# A minibinder against an AMMECR1 domain-containing protein

A phenylalanine near the target's C-terminus marks this site, lying on a β-strand where the binder gathers a strand and a helix around its ring. The target is an AMMECR1 domain-containing protein from Acidobacteriota, and the sequence shown may be just one domain of it.

Target sequence: MPITLDEAAELEISLSVLSPLRTVQPERVEVGRHGLLVSLHQHRGLLLPQVPIEHGWDRITFLEQTCRKAGLPADAWRAGAQIEVFTAEVFGDRDRD

Starting binder, 63 residues: MRRYRMTLEEKAEALRIVYANPEEYQPAEPFGPPEPGKEHYIIRPEDIPPEMQRFLDRVRARN

Computed backbone of the complex, before any changes:
């Protein structure tokens, strides 16, 4: 059943289109620009670029929290885990998104 | 990060696309508390179906 304009007005939606991921050293992660994917073996965690801005995190905290999202120890980004970054195009229906 | 604002008509079209294709599009789990009536979708560049690509291109061109 197709959604009507009245129904759409009651919802908020955002679509985040990611760039291709690339591996970087942790020092190259930029809060406010990059999203993160941290992976090790079968453990993967992804956080979007707006997340550290919304929480006031610095780069180290962003890395730690992405490790926790992956189910890894907070310091896994220091050794063993692959660190990938991406940027995002965000399509939203509010000015702040 | 590049931001594009959707009009109400574009929002309705985005919702129709994602609701018509639930196997292709599942809402992402937010970091933090869920907000009722707010949905986030992550789209990988290698997985964009043609209908979504045409929609996104129309929104890009208008902005």
């Amino acid at each position: 059943m197709p959604i009507t304009l009245d129904e759409a007005a009651e919802l908020e939606i955002s679509l985040s289109v990611l760039s291709p991921l690339r591996t970087v050293q942790p020092e190259r992660v930029e809060v406010g620009r990059h999203g993160l994917l941290v992976s090790l073996h079968q453990h993967r965690g992804l956080l979007l670029p707006q997340v550290p801005i919304e929480h006031g995190w610095d780069r180290i905290t962003f890395l730690e929290q992405t490790c926790r999202k992956a189910g890894l120890p907070a310091d896994a980004w220091r050794a063993g885990a692959q660190i990938e970054v991406f940027t995002a195009e965000v399509f939203g229906d509010r000015d702040r998104d | 990060m590049r931001r594009y604002r959707m009009t109400l008509e574009e929002k309705a079209e985005a919702l129709r696309i994602v609701y018509a294709n639930p196997e292709e599009y599942q809402p992402a789990e937010p970091f933090g508390p869920p907000e009722p009536g707010k949905e986030h979708y992550i789209i990988r560049p290698e997985d964009i179906p043609p209908e979504m690509q045409r929609f996104l291109d129309r929104v890009r061109a208008r902005n």

Nothing here is measured: the structures are models, and every statement about binding rests on a computed assessment of the interface.

That phenylalanine is Phe91. The binder's N-terminal strand pairs with the target backbone from Ala88 to Gly92, while its central strand pairs with the stretch from Glu12 to Leu18. Its first helix lies against the target's N-terminal region, and its second covers Phe91. Each variant mutates the template, meaning the best binder so far, and is compared with it.

## The central strand and second helix

Arg16→Lys + Tyr41→Arg + Arg60→Gln is predicted to diminish binding sharply. Lys16 loses the hydrogen bond to the backbone of target Ile3. Arg41 maintains strand pairing but gives up the tyrosine's packing against target Ile13 and Leu15, and Gln60 trades a salt bridge with target Glu89 for a hydrogen bond. Any of these losses could contribute.

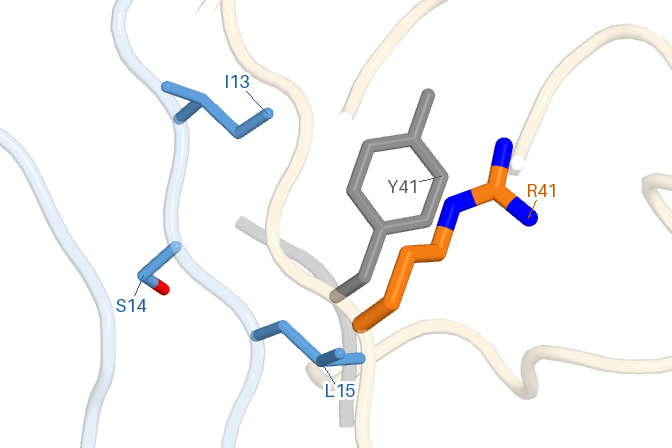
Tyr41→Arg beside target Ile13, Ser14 and Leu15, with the old side chain gray, the new one orange and target residues blue. The close-ups each come from a single predicted structure, whose polar contacts are dashed; a bond that most other predictions lack is treated as absent in the text.

Ile42→Glu is expected to hurt. The isoleucine rests against target Leu18 and Leu48, whereas glutamate keeps only Leu48. A carboxylate is probably a poor fit among leucines, which offer nothing to compensate its charge.

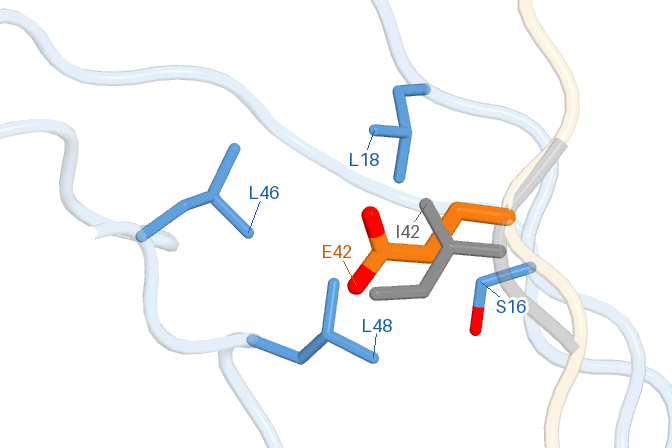
Ile42→Glu with target Ser16, Leu18, Leu46 and Leu48.

With Leu56→Met, the complex is predicted to be strongly destabilized. Methionine retains the leucine's contacts with target Val17 and Phe91 and also reaches Leu15, but binder Ile43 loses Leu15 and Val17. The longer side chain may disturb its neighbor's packing, so extra reach need not mean a better fit.

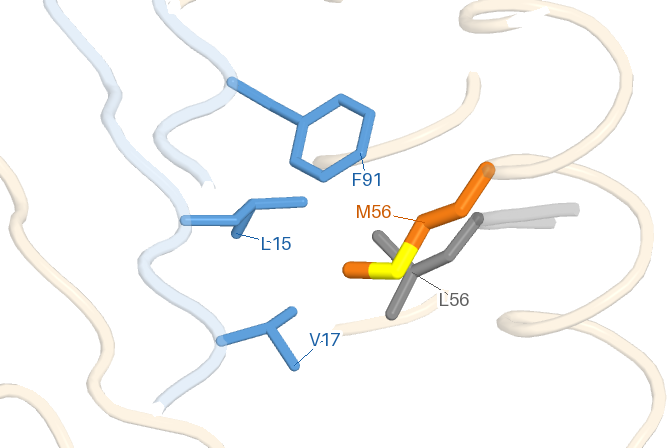
Leu56→Met with target Leu15, Val17 and Phe91.

## The flanking strand and helices

Tyr4→Asn + Lys38→Glu + Glu39→Ala is expected to hurt. Asn4 still hydrogen-bonds to target Glu89 and touches Phe91, but lacks the ring that lay against Glu89. Position 38 exchanges an unfavorable approach to target Arg96 for one to Glu12, where it also loses packing. Ala39 preserves the backbone pairing. The smaller residue at 4 and the acid at 38 are both plausible causes.

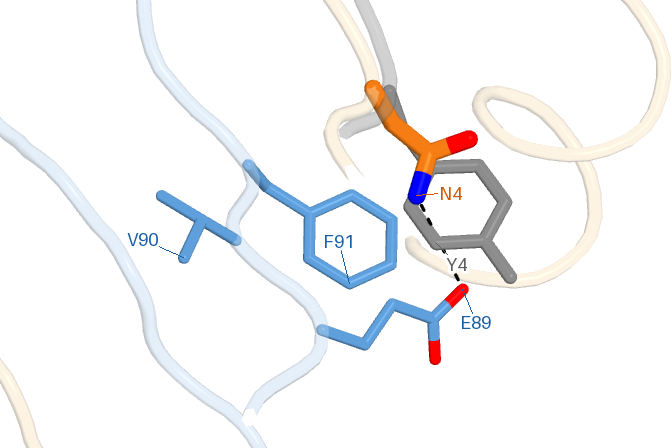
Tyr4→Asn with target Glu89, Val90 and Phe91.

Phe55→Lys is predicted to diminish binding. The phenylalanine only grazes target Leu15, and the lysine only grazes Phe91, so direct contacts explain little. Binder Tyr41 loses target Ile13 and binder Ile43 loses Val17, suggesting that the ring may support the central strand from within the binder.

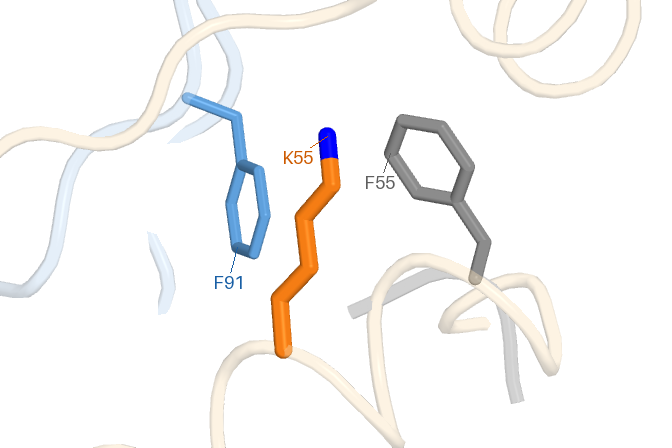
Phe55→Lys near target Phe91, with the old binder laid onto the new pose.

For Lys11→Tyr + Val18→Ala + Tyr41→Asn, the prediction is a severely destabilized complex. The variant has no reliable modelled placement, so only the old contacts can be read. Lys11 hydrogen-bonds to the backbone of target Ala8 and Leu11 and forms a salt bridge with Asp93, a combination tyrosine cannot reproduce. The other mutations shrink side chains near target Ile13 and Leu15, and the effects cannot be separated.

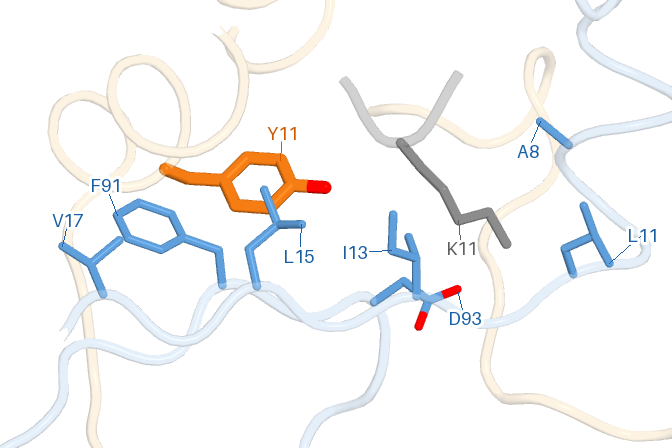
Lys11→Tyr near target Ala8, Leu11, Ile13 and Asp93, with the variant laid onto the earlier design's pose.

## The loops around the central strand

Phe31→Tyr + Tyr41→Arg + Arg60→Lys is expected to hurt. Tyr31 stays against target Leu47, Val51, His55 and Trp57 and adds a hydrogen bond to Gln65, while Lys60 keeps the Glu89 salt bridge. Arg41 touches target Leu15 but loses Ile13. It is the mutation shared with the first variant, which makes it a suspect, although it is never tested alone.

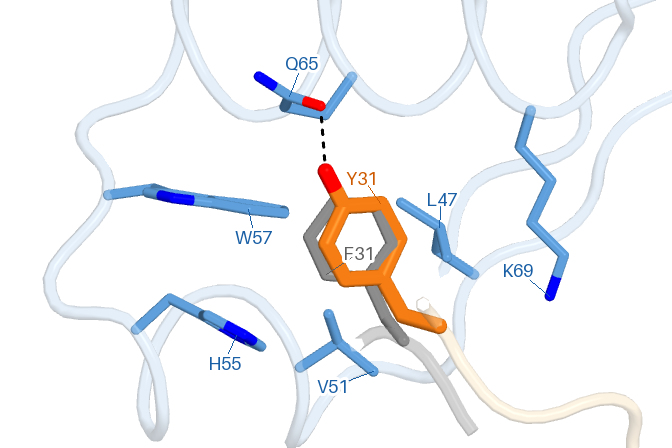
Phe31→Tyr with target Leu47, Val51, His55, Trp57 and Gln65.

Glu29→Ser leaves predicted binding about the same. A faint contact with target Lys69 becomes a backbone hydrogen bond, while binder Phe31 shifts from target Leu47, His55 and Trp57 toward Leu48. The loop seems to tolerate more than one arrangement. The template remains the starting design.

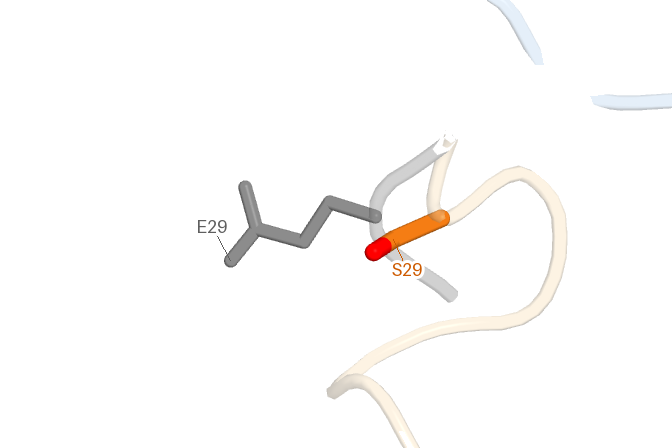
Glu29→Ser, with no target residue close enough to be drawn.

Arg44→Tyr is predicted to stabilize the complex. The binder's arginine only brushes target Leu18 and Leu46, whereas the tyrosine settles against Leu18. An aromatic ring probably suits this hydrophobic patch better than a charged group does. This variant becomes the template.

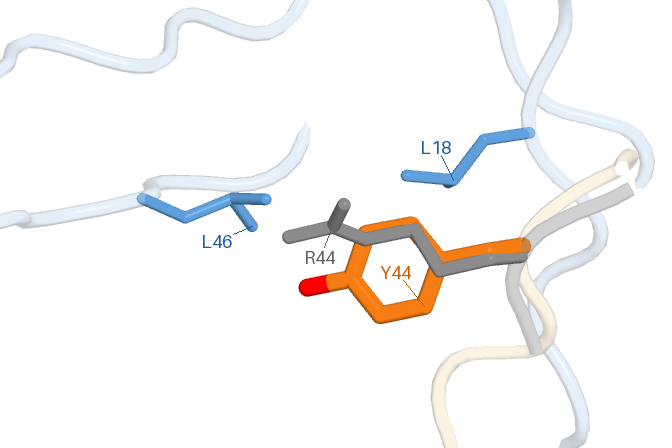
Binder Arg44→Tyr with target Leu18 and Leu46.

## The paired strands and the segment between them

Arg2→Lys + Met6→Leu + Ile42→Val is expected neither to help nor to hurt. Lys2 keeps the backbone bonds to target Ala88 and Val90, Leu6 keeps the contacts with Phe91 and Gly92, and Val42 still meets Leu18. Unlike glutamate, valine preserves the hydrophobic character of position 42. The template is unchanged.

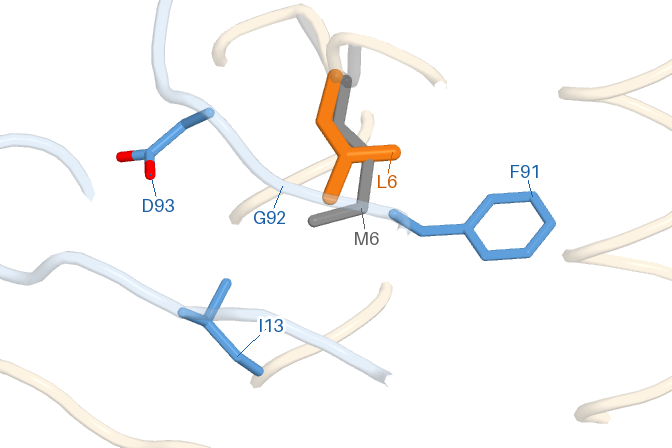
Met6→Leu with target Ile13, Phe91, Gly92 and Asp93.

On its own, Arg2→Lys has no appreciable effect on predicted binding and is not adopted. This position holds target Ala88 and Val90 through its backbone, which likely explains why either basic side chain serves.

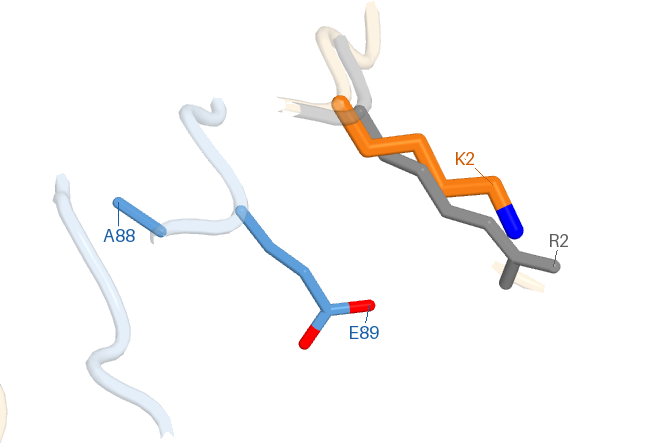
Arg2→Lys with target Ala88 and Glu89.

Arg2→Lys + Ala28→Pro + Tyr41→Trp is predicted to destabilize the complex greatly. Lys2 pairs as before, and Pro28 gains only a glancing contact with target Leu48. Trp41 retains the strand pairing and the packing against Ile13 and Leu15, while binder Phe31 loses target Leu47 and Val51. The bulkier ring or the stiffer loop could be responsible, but the contacts do not settle it.

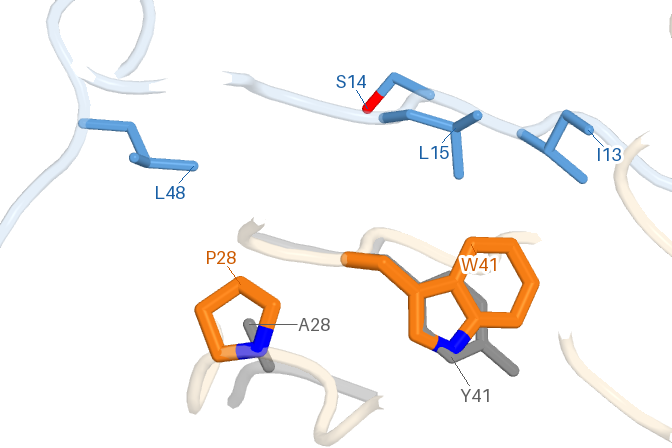
Tyr41→Trp and Ala28→Pro with target Ile13, Ser14, Leu15 and Leu48.

Glu23→Tyr is expected to make little difference. Neither side chain has a lasting contact with the target, consistent with a tolerant loop position. The template stays as it is.

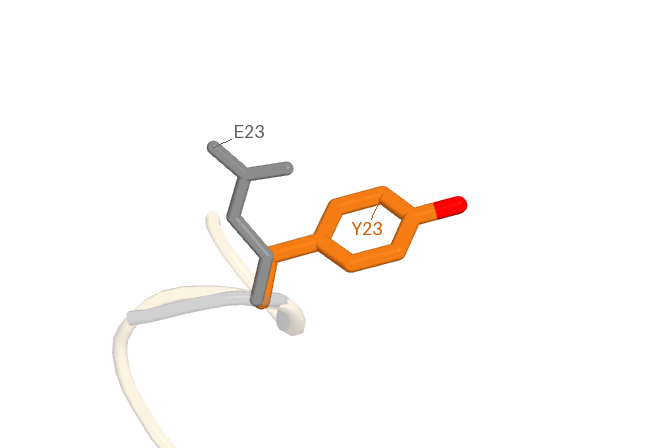
Glu23→Tyr, with no target residue near enough to be shown.

Binding is predicted to diminish with Arg2→Lys + Tyr19→Arg + Tyr41→Trp. Arg19 rests against target Ile3, which the tyrosine only skims, and Lys2 and Trp41 preserve their positions' contacts. Since Arg2→Lys is neutral alone, the recurring Trp41 is the likeliest cause, though Arg19 may contribute. Touching the same residues may not be enough to reproduce the tyrosine's fit.

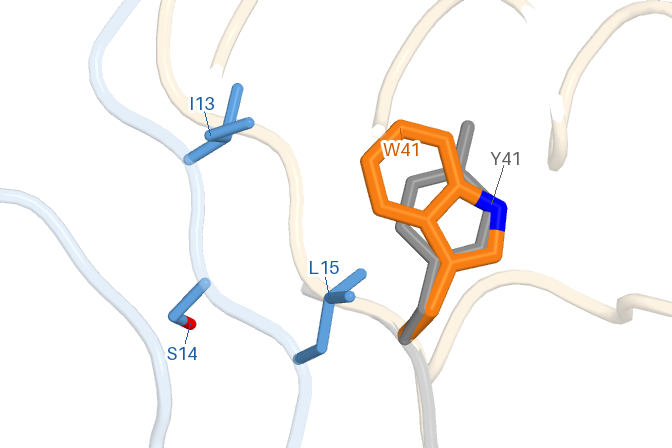
Tyr41→Trp with target Ile13, Ser14 and Leu15.

Arg2→Lys + Glu23→Tyr + Ala28→Pro is expected to help. Lys2 pairs as before, and neither Tyr23 nor Pro28 steadily touches the target, so the benefit appears indirect. Binder Met6, Lys11 and Val18 gain packing against target Ile13, Leu11 and Leu15, respectively, while binder Phe31 leaves Leu47, Val51 and His55.

Proline may favor a useful loop shape, but it is never tested alone, and the mutations could act together. Its presence here does strengthen the case against Trp41 in the earlier proline variant. All three mutations join Tyr44 in the new template.

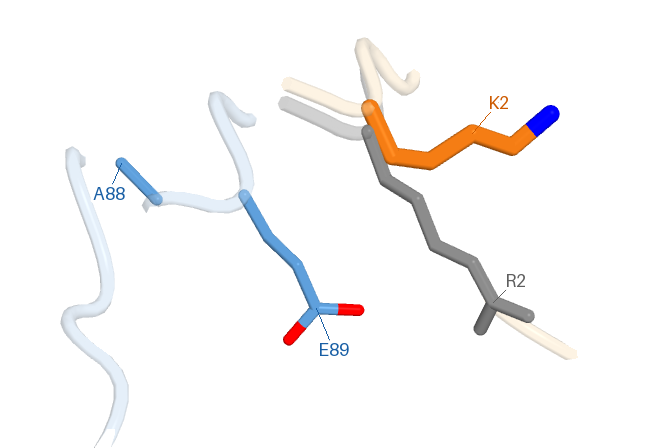
Arg2→Lys beside target Ala88 and Glu89.

## The helices and the ends of the central strand

Leu8→Phe + Tyr44→Trp + Leu56→Val is expected to hurt badly. Phe8 keeps target Ala9 but loses Leu5 and Ala8, and the shorter Val56 keeps Phe91 but loses Val17. In this template, binder Tyr44 lies against target Leu18 and Leu46 and hydrogen-bonds to the target's own Arg44. Tryptophan adds Leu21 but forfeits that bond. Each mutation gives something up, so none can be singled out.

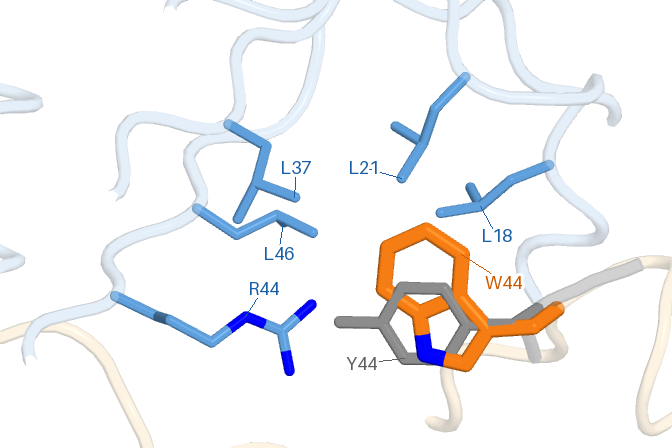
Binder Tyr44→Trp with target Leu18, Leu21, Leu37, Arg44 and Leu46.

Lys38→Ile is predicted to diminish binding substantially. Both side chains touch target Glu12, but isoleucine offers no positive charge to complement it. That would fit the earlier variant containing Glu38, although no salt bridge is modelled for the lysine. The packing recently gained by binder Met6, Lys11 and Val18 also disappears.

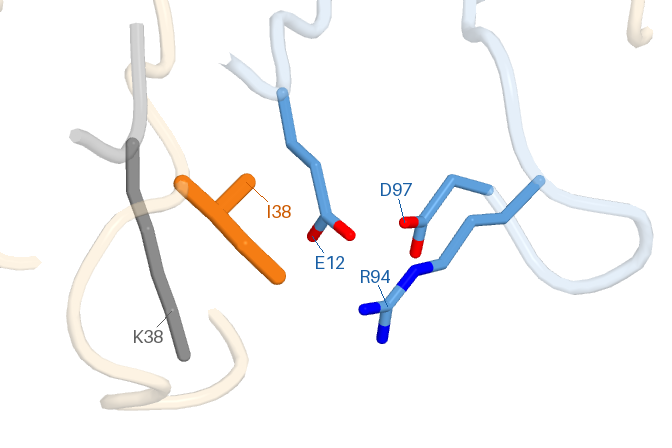
Lys38→Ile with target Glu12, Arg94 and Asp97.

Glu46→Arg brings a large predicted destabilization of the complex. Neither residue makes a steady target contact, so there is no direct explanation. Elsewhere, binder Arg5 loses its salt bridge with target Asp95, and binder Met6 and Lys11 lose packing. The charge reversal may act through the binder's own structure.

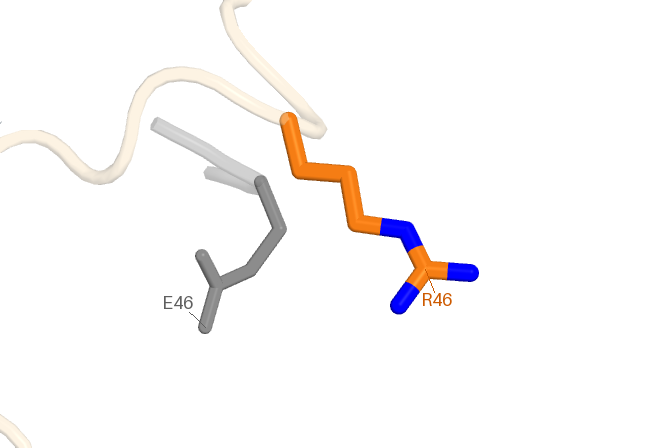
Glu46→Arg, with no target residue within drawing range.

## The whole interface

The best design carries Arg2→Lys + Glu23→Tyr + Ala28→Pro + Arg44→Tyr. It is predicted to bind far better than the starting design, with a confidently modelled interface. Binder Pro30 now covers target Leu47, Val51 and His55, binder Phe31 lies against Gln65, Arg68 and Lys69, and binder Glu24 forms a salt bridge with target Arg44.

Final binder: MKRYRMTLEEKAEALRIVYANPYEYQPPEPFGPPEPGKEHYIIYPEDIPPEMQRFLDRVRARN

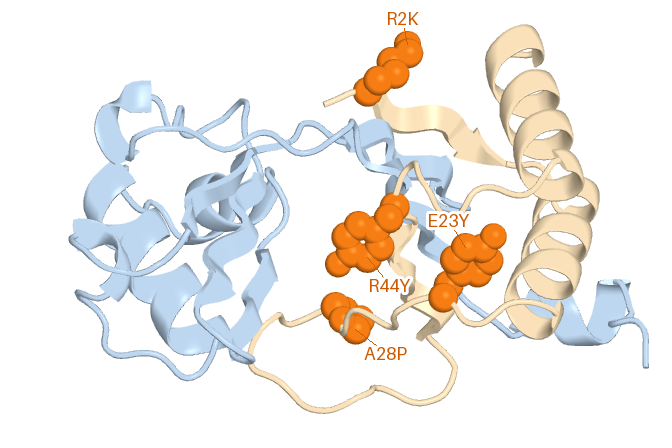
The final complex, with the target pale blue, the binder pale orange and side chains that differ from the start as orange spheres.

## What the target wants from a binder

The predictions favor a binder that pairs with both target strands and fits hydrophobic side chains closely around them. Binder Tyr4, Met6, Leu56, Val59 and Arg60 surround target Phe91, with leucine preferred to methionine at 56. Along the other strand, the favored binder residues are tyrosine at 41, a branched hydrophobic residue at 42, isoleucine at 43 and tyrosine at 44, covering target Leu15, Val17, Leu18 and Leu46. Every variant replacing Tyr41 is predicted to bind less well, though each also carries other mutations.

At the margins, the favored design places binder Lys11, Arg60 and Lys38 by target Asp93, Glu89 and Glu12, respectively. Among these, only Lys38 is tested alone. Conservative changes at binder positions 2 and 6 appear tolerated, as do the individual mutations at 23 and 29.

The predictions argue against an acid at binder position 42, isoleucine at 38, lysine at 55 and arginine at 46. Phe55 and Glu46 are worth keeping even though they make little or no contact with the target.